Tuning a nanobody against a PemK/MazF family toxin

The starting design is a 113-residue nanobody, modelled with all three of its binding loops (CDR1, CDR2 and CDR3) against a PemK/MazF family toxin from a type II toxin-antitoxin system of Bacteroidota.

Target sequence: MVINQYDVALVSSEPTAGGDVRPPRPCVIISPNEMNRQVDTLVVAPMTVTSKSYPSRVPVRSNGHTGWVVLDQIRTVDRQQVSQVLGRLSQDETDEIKQVIKELFVD

Starting nanobody: QVQLQESGGGLVQAGGSLRLSCAASGNTRSILSIGWYRQAPGKEREFVAAIYIGDATFYADSVKGRFTISRDNAKNTVYLQMNSLKPEDTAVYYCASDFGDYWGQGTQVTVSS

Folding the sequences together gives this model.
């Protein structure tokens, strides 16, 4: 499966100690393509349906639905946790994500 | 603010089929996924199937190959087609948006031997 930066993908969580099966959640691939092609670990940001307009969160639209990319909850996952690629974000959305990442982690 | 209403439950013989419906209303454009969960008497609620934006699907192992989740966007309705039903499928079935942010009231499915 080809996984590119700024794809929207379904990412499984690990089962809890109680054995409860959890459905995968939509996330945006944040890691650069050089990493995505060479390393078994990806960096992702989860998506959610509702959010206040925090500086760390970017509104997105996908297939007529609205949601938020939650950059304050960026995390690493194993490549094996990605079950499907659903689509890609628009250029405007990725530009905004890049700006927010710079504000949160660089500046 | 999303409202979910299940329908289509009932009594069916083992080996039979049923189709459940989950009608969504309210702010349906803010839904990323709809999932089906079930709870049998004396057991914890368990995940059954989910459908995501873009029509990607995911199934619990116990129902793979027997159940199919689908969506009709014009009706804001998600369906669970349940085939080859077994007595262990007996439960109250709930639909939920976005991993439990909003829940329906539940519909009873009873599979007799």
């Amino acid at each position: 499966m080809v996984i590119n930066q700024y794809d929207v993908a379904l990412v499984s969580s690990e089962p809890t100690a109680g054995g409860d099966v959890r459905p995968p959640r939509p996330c945006v691939i944040i890691s650069p393509n050089e990493m995505n092609r060479q390393v078994d670990t990806l960096v992702v940001a989860p998506m959610t349906v509702t959010s206040k307009s925090y500086p760390s969160r970017v509104p997105v639209r996908s297939n007529g639905h609205t949601g938020w990319v939650v950059l304050d909850q960026i995390r690493t996952v194993d490549r094996q946790q990605v079950s499907q690629v659903l689509g890609r974000l628009s250029q405007d959305e990725t530009d905004e994500i890049k700006q927010v990442i710079k504000e949160l982690f660089v500046d | 603010q999303v409202q979910l209403q299940e329908s289509g439950g009932g009594l069916v013989q083992a080996g039979g089929s049923l189709r459940l419906s989950c009608a969504a209303s309210g702010n349906t454009r803010s839904i990323l996924s709809i999932g089906w969960y079930r709870q049998a008497p004396g057991k914890e609620r368990e995940f059954v199937a989910a459908i995501y934006i873009g029509d990607a699907t995911f199934y619990a192992d116990s129902v793979k190959g027997r159940f199919t989740i689908s969506r009709d966007n014009a009706k804001n309705t998600v369906y669970l087609q349940m085939n080859s039903l077994k007595p262990e499928d007996t439960a109250v079935y709930y639909c939920a948006s976005d991993f439990g942010d909003y829940w329906g009231q539940g519909t009873q499915v009873t599979v007799s031997s």

All structures and binding changes here are computed rather than measured, and reflect how a model judges each interface. Residues are numbered sequentially along each chain, not by an antibody scheme, and mutations are always in the binder.

In CDR1, the backbones of R29 and I31 hydrogen-bond to target T66 and H65, while L32 rests on target P26, M47, T48 and V49. Binder F47, Y52, F58 and F99 gather around the target's proline-rich stretch from P23 to P26. Binder I53 leans on target H65, T57 bonds to target Q84, and D98 meets target V49. Each mutant is compared with the parent sequence, meaning the best design up to that point.

R29G, L32I and F58R change the residues that meet target T66, the patch around M47, and P23 and P24, respectively. Do they improve, impair or maintain binding? They likely impair it severely. The model cannot place the mutant with confidence, so there are no contacts to show which mutation matters.

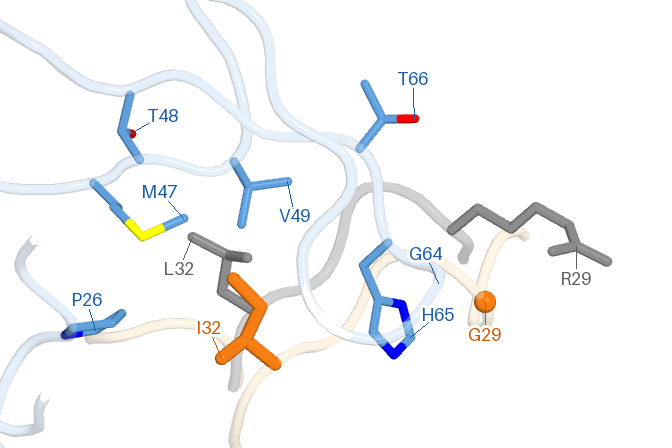
L32I and R29G near target P26, M47, V49 and T66, with old side chains in gray, new ones in orange and target residues in blue. Here and below, any dashes link polar atoms that lie close in one sampled model; the discussion ignores those that don't recur across predictions.

Binder Y52 lies against target L10 and P24 and bonds to the P24 backbone, A56 grazes target L10, Q84 and L86, and F58 covers target P23 and P24. Does a mutant with Y52D, A56Y and F58A bind less or more avidly? Far less avidly, by prediction, with no dependable placement. Stripping two aromatic rings from a nonpolar surface is a plausible cause.

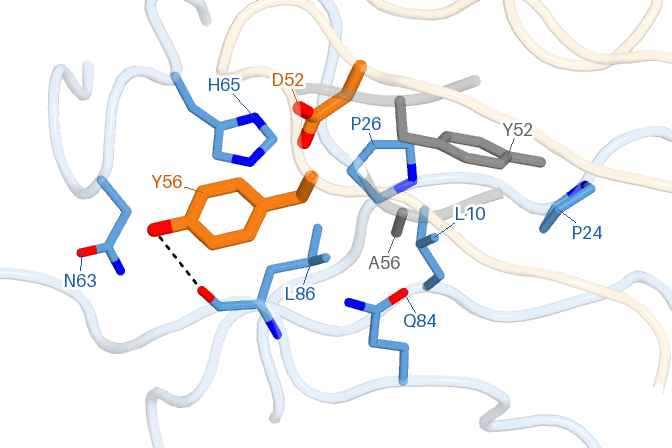
Y52D and A56Y near target L10, P24, Q84 and L86.

I31Q and T57Q alter residues whose backbones bond to target H65 and Q84, and Y52I replaces the ring on target L10 and P24. Is the target held more firmly? No, it is predicted to be held much less firmly, and the arrangement is uncertain. Isoleucine lacks tyrosine's flat face and hydroxyl, though any of the three mutations could contribute.

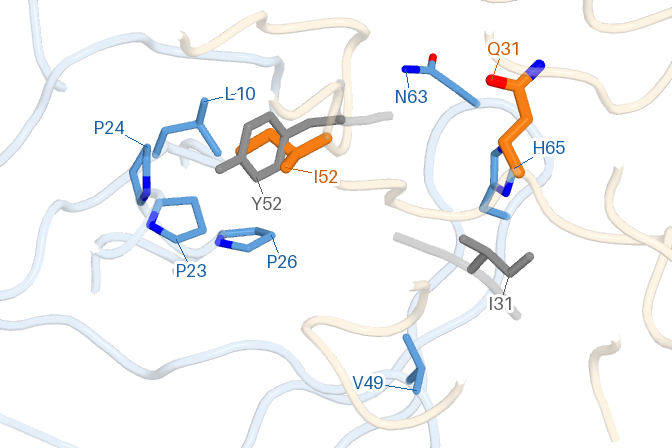
Y52I and I31Q, with the mutant laid onto the parent's pose, near target L10, P24 and H65.

Binder G54 just reaches target N63, while F99 lies along target P23, P24, R25 and P26. Do G54A and F99Q do anything to binding? Yes, they strengthen it in the model, and both enter the parent sequence. Q99 still rests on target P23 and hydrogen-bonds to the backbones of P23 and P24, while A54 brushes target N63 and L86. Proline's backbone carbonyl can accept a hydrogen bond, so a glutamine amide may suit this spot, although its effect is not separated from the alanine's.

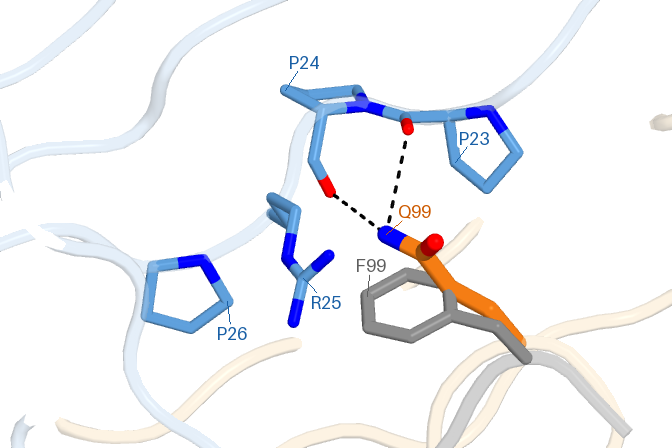
F99Q beside target P23, P24, R25 and P26.

Binder R29 pairs backbone to backbone with target T66, F58 covers target P23 and P24, and D101 skims target V49. Do R29T, F58V and D101V tend to improve or spoil binding? They are predicted to improve it, and all three are carried forward. T29 keeps the pairing and adds a second bond from its backbone to target T66. V58 retains only target P24, and V101 lightly meets target V49 and T50. The extra bond, or the removal of a charge near a nonpolar residue, may outweigh the lost ring.

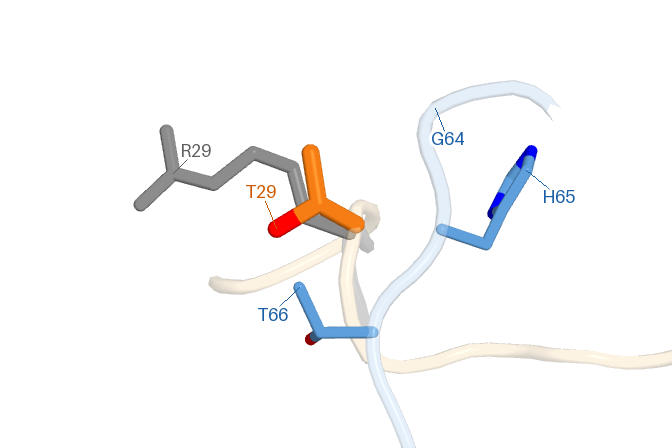
R29T beside target G64, H65 and T66.

T29R restores arginine at the position doubly bonded to target T66, and V101L lengthens the side chain near target V49 and T50. Would you expect binding to rise, fall or hold? It likely holds about level, and the parent sequence stays. The second bond to T66 disappears, as does the bond from binder Q99 to target P24, while L101 makes the same light contacts. The contacts do not explain why these losses cost so little.

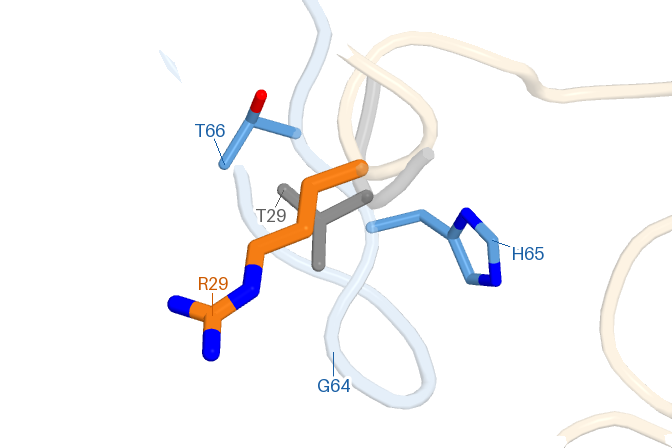
T29R beside target G64, H65 and T66.

Binder I53 now sits against target H65 and L86, and V58 against target P24. With I53T and V58S, is binding more or less avid? Much less avid, the model suggests. T53 gains a hydrogen bond to target S62 and touches N63 and H65, but leaves L86, while S58 stays on target P24. Binder A54 also loses target L86, and L32 loses target P26. A new polar bond seems a poor exchange for this nonpolar packing.

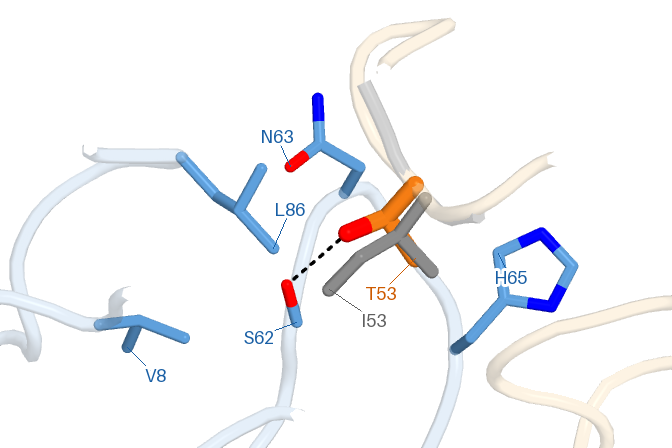
I53T among target V8, S62, N63, H65 and L86.

Binder S30 hydrogen-bonds to target T66, and D98 lies against target V49. Do S30F and D98S give a firmer grip? No, the predicted grip is far weaker, and no reliable complex emerges. Phenylalanine cannot make serine's side-chain bonds and may crowd the loop, but the shorter residue at 98 could matter too.

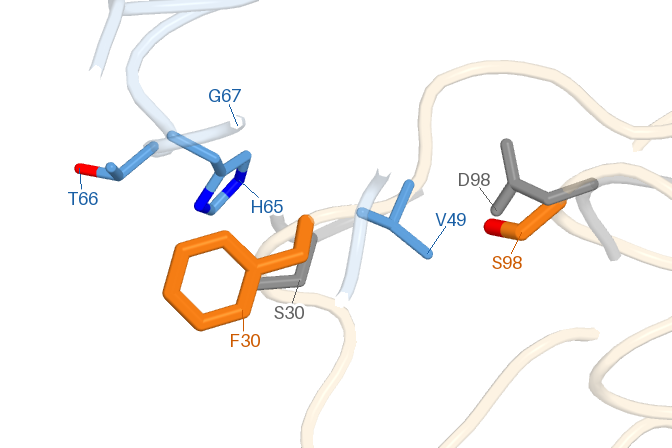
S30F and D98S near target V49, H65 and T66.

T29R again changes the residue bonded to target T66, now with V58W, which replaces a valine touching only target P24. Does this pair affect binding at all? Yes, predicted binding strengthens, and both mutations join the parent sequence. W58 spans target P23, P24 and S83, and R29 keeps both backbone bonds to target T66. Broad aromatic faces pack well on proline rings, which makes tryptophan the likelier contributor, although it is never tested alone.

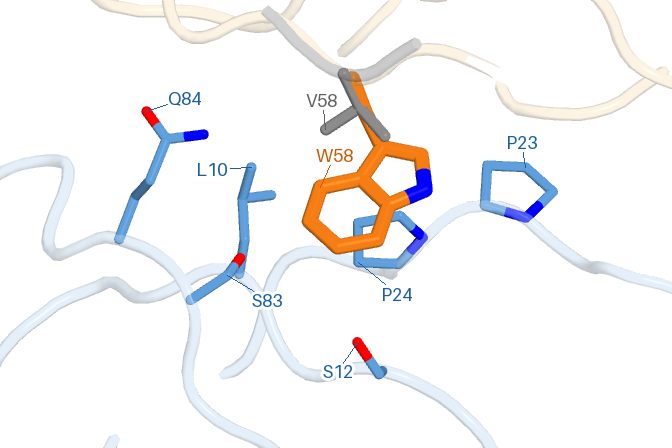
V58W near target P23, P24, S83 and Q84.

S30V removes the serine bonded to target T66, and A56Y enlarges a residue that grazes target L10, Q84 and L86. Do they help or spoil binding? They are expected to spoil it badly. Y56 does settle on target L10 and Q84, but V30 only brushes target V49 and T66. Binder R29 also loses one bond to T66, and A54 loses target L86. The added packing apparently cannot repay these losses.

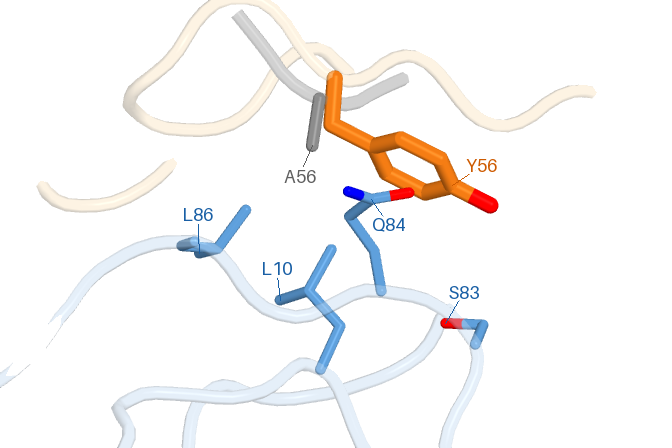
A56Y near target L10, S83, Q84 and L86.

S30V is next paired with A54G, changing the serine on target T66 and an alanine that now rests on target L86. Is binding improved, impaired or maintained? It is likely impaired, though less than in the previous mutant. The bond from position 30 and one from R29 to target T66 vanish again. G54 only skims target N63, and binder I53 also leaves L86. Small side chains may thus help hold their neighbours in place.

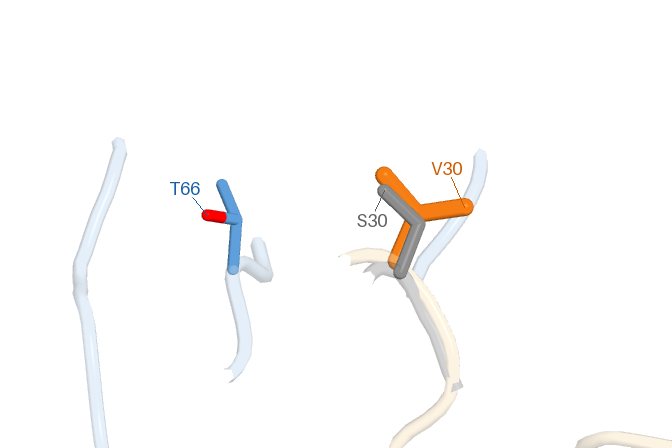
S30V beside target T66.

Binder R29 bonds to target T66 through its backbone, while Y52 contacts target L10, P24 and P26 and bonds to the P24 backbone. Do R29F and Y52I make a less or more avid binder? Far less avid, according to the model, which finds no convincing placement. Both mutants carrying Y52I fare this way, casting suspicion on the loss of tyrosine without isolating it.

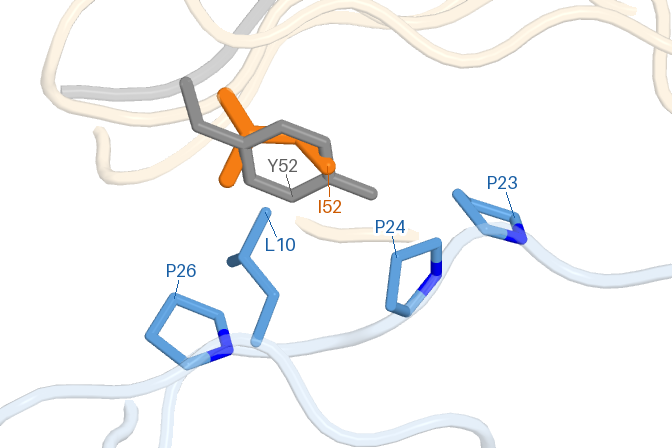
Y52I near target L10, P23, P24 and P26.

Binder L32 nestles against target P26, M47 and V49, and D98 also meets V49. Do L32E and D98L leave the target more firmly bound? No, much less firmly in the prediction, with no trustworthy pose. Placing a carboxylate on a nonpolar patch is probably costly, and the leucine's own effect cannot be read from this pair.

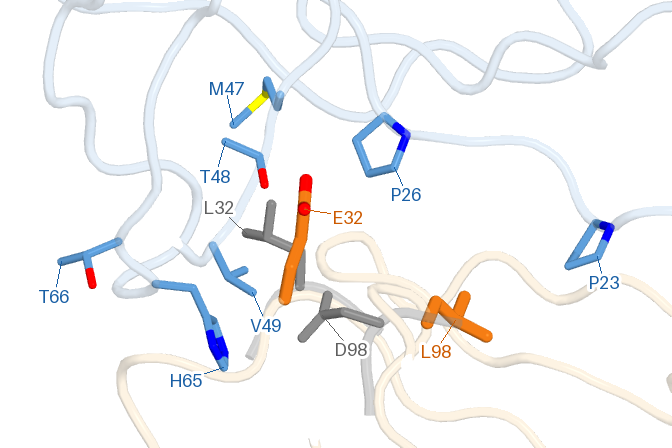
L32E and D98L, with the mutant laid onto the parent's pose, near target P26, M47 and V49.

L32T shortens the side chain on target P26, M47 and V49, while Y52W enlarges the ring on target L10, P24 and P26. Does binding change? Yes, computed binding weakens sharply, and the nanobody's position is unresolved. Threonine may cover too little of its patch, and tryptophan may not fit where tyrosine does.

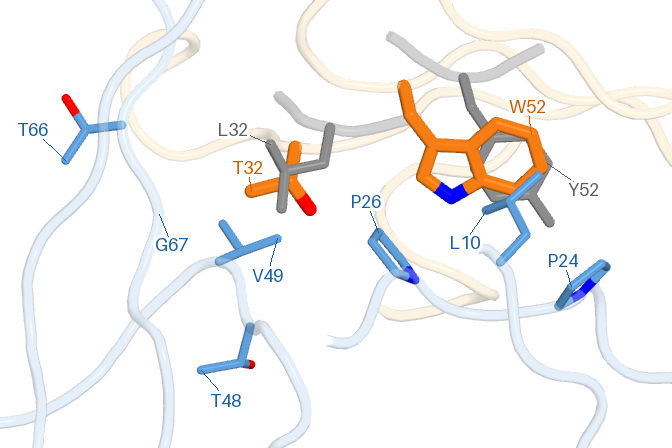
Y52W and L32T near target L10, P24, P26 and V49.

Y52F removes the hydroxyl from the residue bonded to target P24, and I53F puts a ring in place of the isoleucine on target H65 and L86. Does that tend to improve or spoil binding? It is predicted to spoil it greatly. F52 keeps its packing but loses the hydrogen bond. F53 reaches target V8, P26, S62, H65 and L86, while binder A54 loses L86. More contacts need not mean a better fit: the missing bond, the added bulk or both may be responsible.

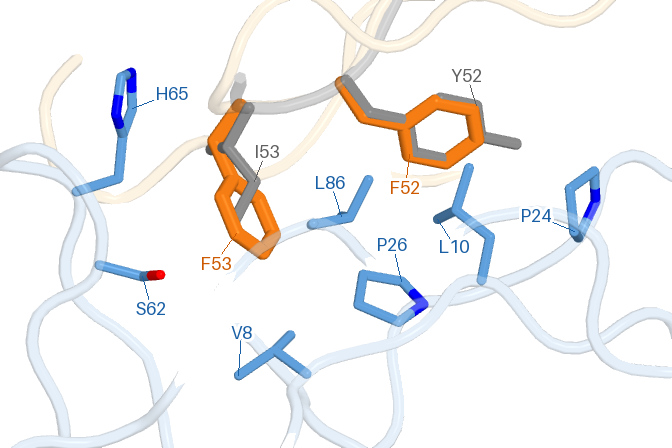
I53F and Y52F among target V8, L10, P24, P26, H65 and L86.

Binder A54 touches target L86, and W58 covers target P23, P24 and S83. What is your estimate for A54G with W58Y? They likely impair binding. G54 only grazes target N63, and Y58 keeps both prolines but not target S83, although binder I53 gains target S62. Each smaller residue gives up a contact, which may account for the decline.

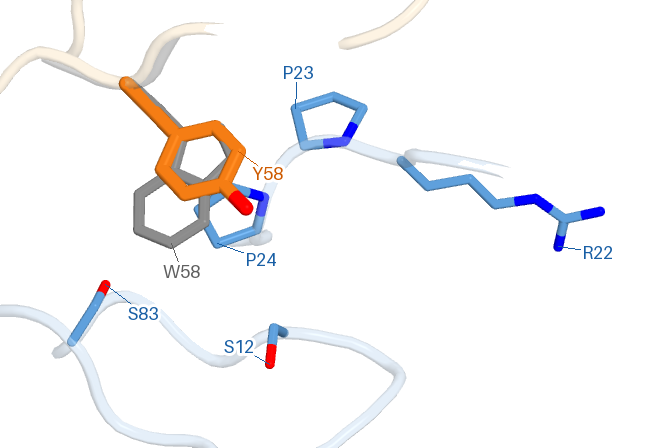
W58Y near target P23, P24 and S83.

Binder T28 makes glancing contact with target H65, and I53 presses on target H65 and L86. Is the T28S and I53K mutant more or less avid than the parent sequence? Much less avid, as modelled. S28 has no stable contact, and K53 bonds to target S62 and keeps H65 but loses L86. Binder A54 loses L86 too, and S30 loses its bond to target T66. As with threonine, a polar residue at 53 seems ill suited despite its new bond.

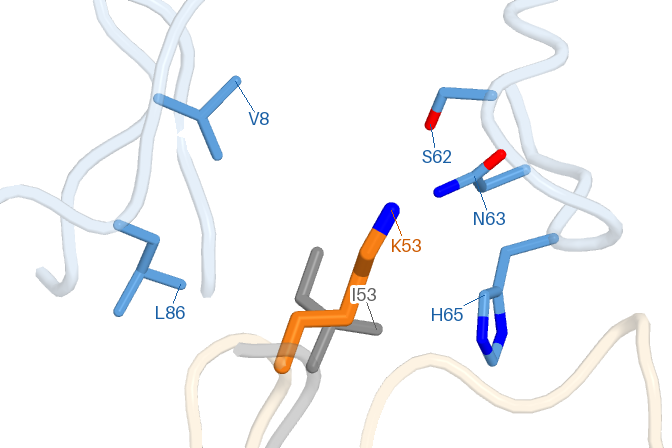
I53K among target V8, S62, N63, H65 and L86.

L32N puts an amide where leucine meets target P26, M47 and V49, and Y52F changes the tyrosine bonded to target P24. Is the hold any firmer? No, it is expected to be far looser, and the model settles on no clear complex. Losing nonpolar packing and a hydrogen bond together is a reasonable explanation.

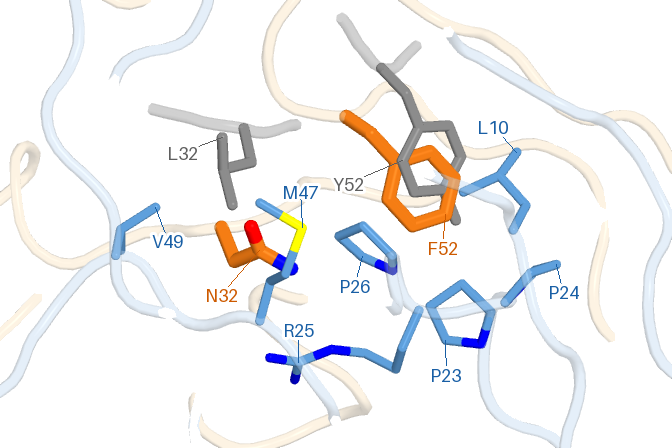
Y52F and L32N near target L10, P24, P26, M47 and V49.

Binder I31 bonds through its backbone to target H65, L32 covers the patch around target M47, and I53 lies on target H65 and L86. Do I31R, L32T and I53P make any difference? Yes, predicted binding is much weaker, with no credible pose. Three aliphatic side chains are replaced at once, and proline may also distort CDR2.

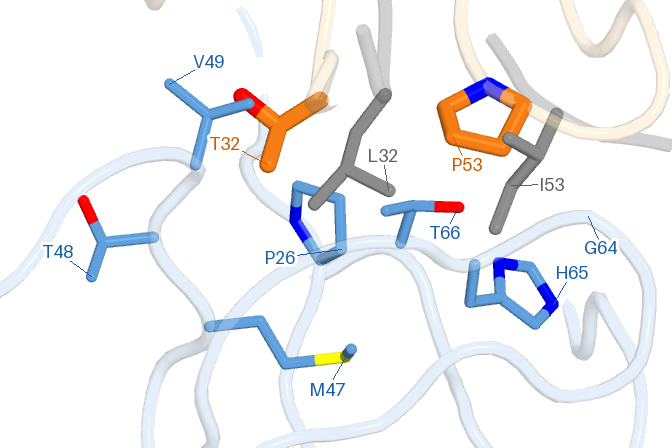
L32T and I53P near target P26, M47, V49 and H65.

The best design overall is the parent sequence formed when T29R and V58W are adopted. It differs from the start by G54A, F58W, F99Q and D101V, with position 29 back at arginine. Its interface is modelled with confidence, and its predicted binding is far better than that of the starting design.

Final nanobody: QVQLQESGGGLVQAGGSLRLSCAASGNTRSILSIGWYRQAPGKEREFVAAIYIADATWYADSVKGRFTISRDNAKNTVYLQMNSLKPEDTAVYYCASDQGVYWGQGTQVTVSS

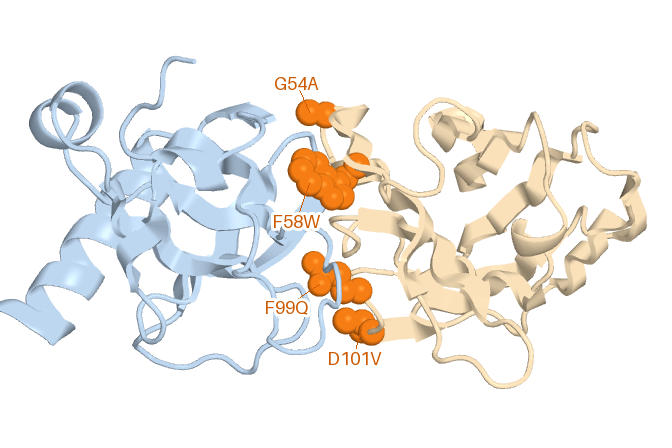
The whole final complex, with the target in pale blue, the binder in pale orange and the side chains that differ from the start as orange spheres.

Because the mutations always come in groups, preferences at single positions are inferences. Around the target's prolines, the predictions favor aromatic packing combined with hydrogen bonds to the backbone: binder Y52 with both ring and hydroxyl, a broad tryptophan at 58, glutamine at 99 and framework F47 alongside. On the nearby nonpolar surfaces, they favor aliphatic side chains of fitting size: L32 on target P26, M47 and V49, I53 and a small A54 on target L86, and V101 joining D98 at target V49. Along target H65 and T66, they favor backbone bonds from binder 29 and 31, with either arginine or threonine at 29, and a small hydrogen-bonding serine at 30.

The predictions disfavor polar or charged residues at binder 32 and 53, nonpolar ones at 30, and a return to glycine at 54. Every mutant that replaces L32, Y52 or I53 fares far worse, even when the replacement is chemically similar, so these are the positions to preserve first.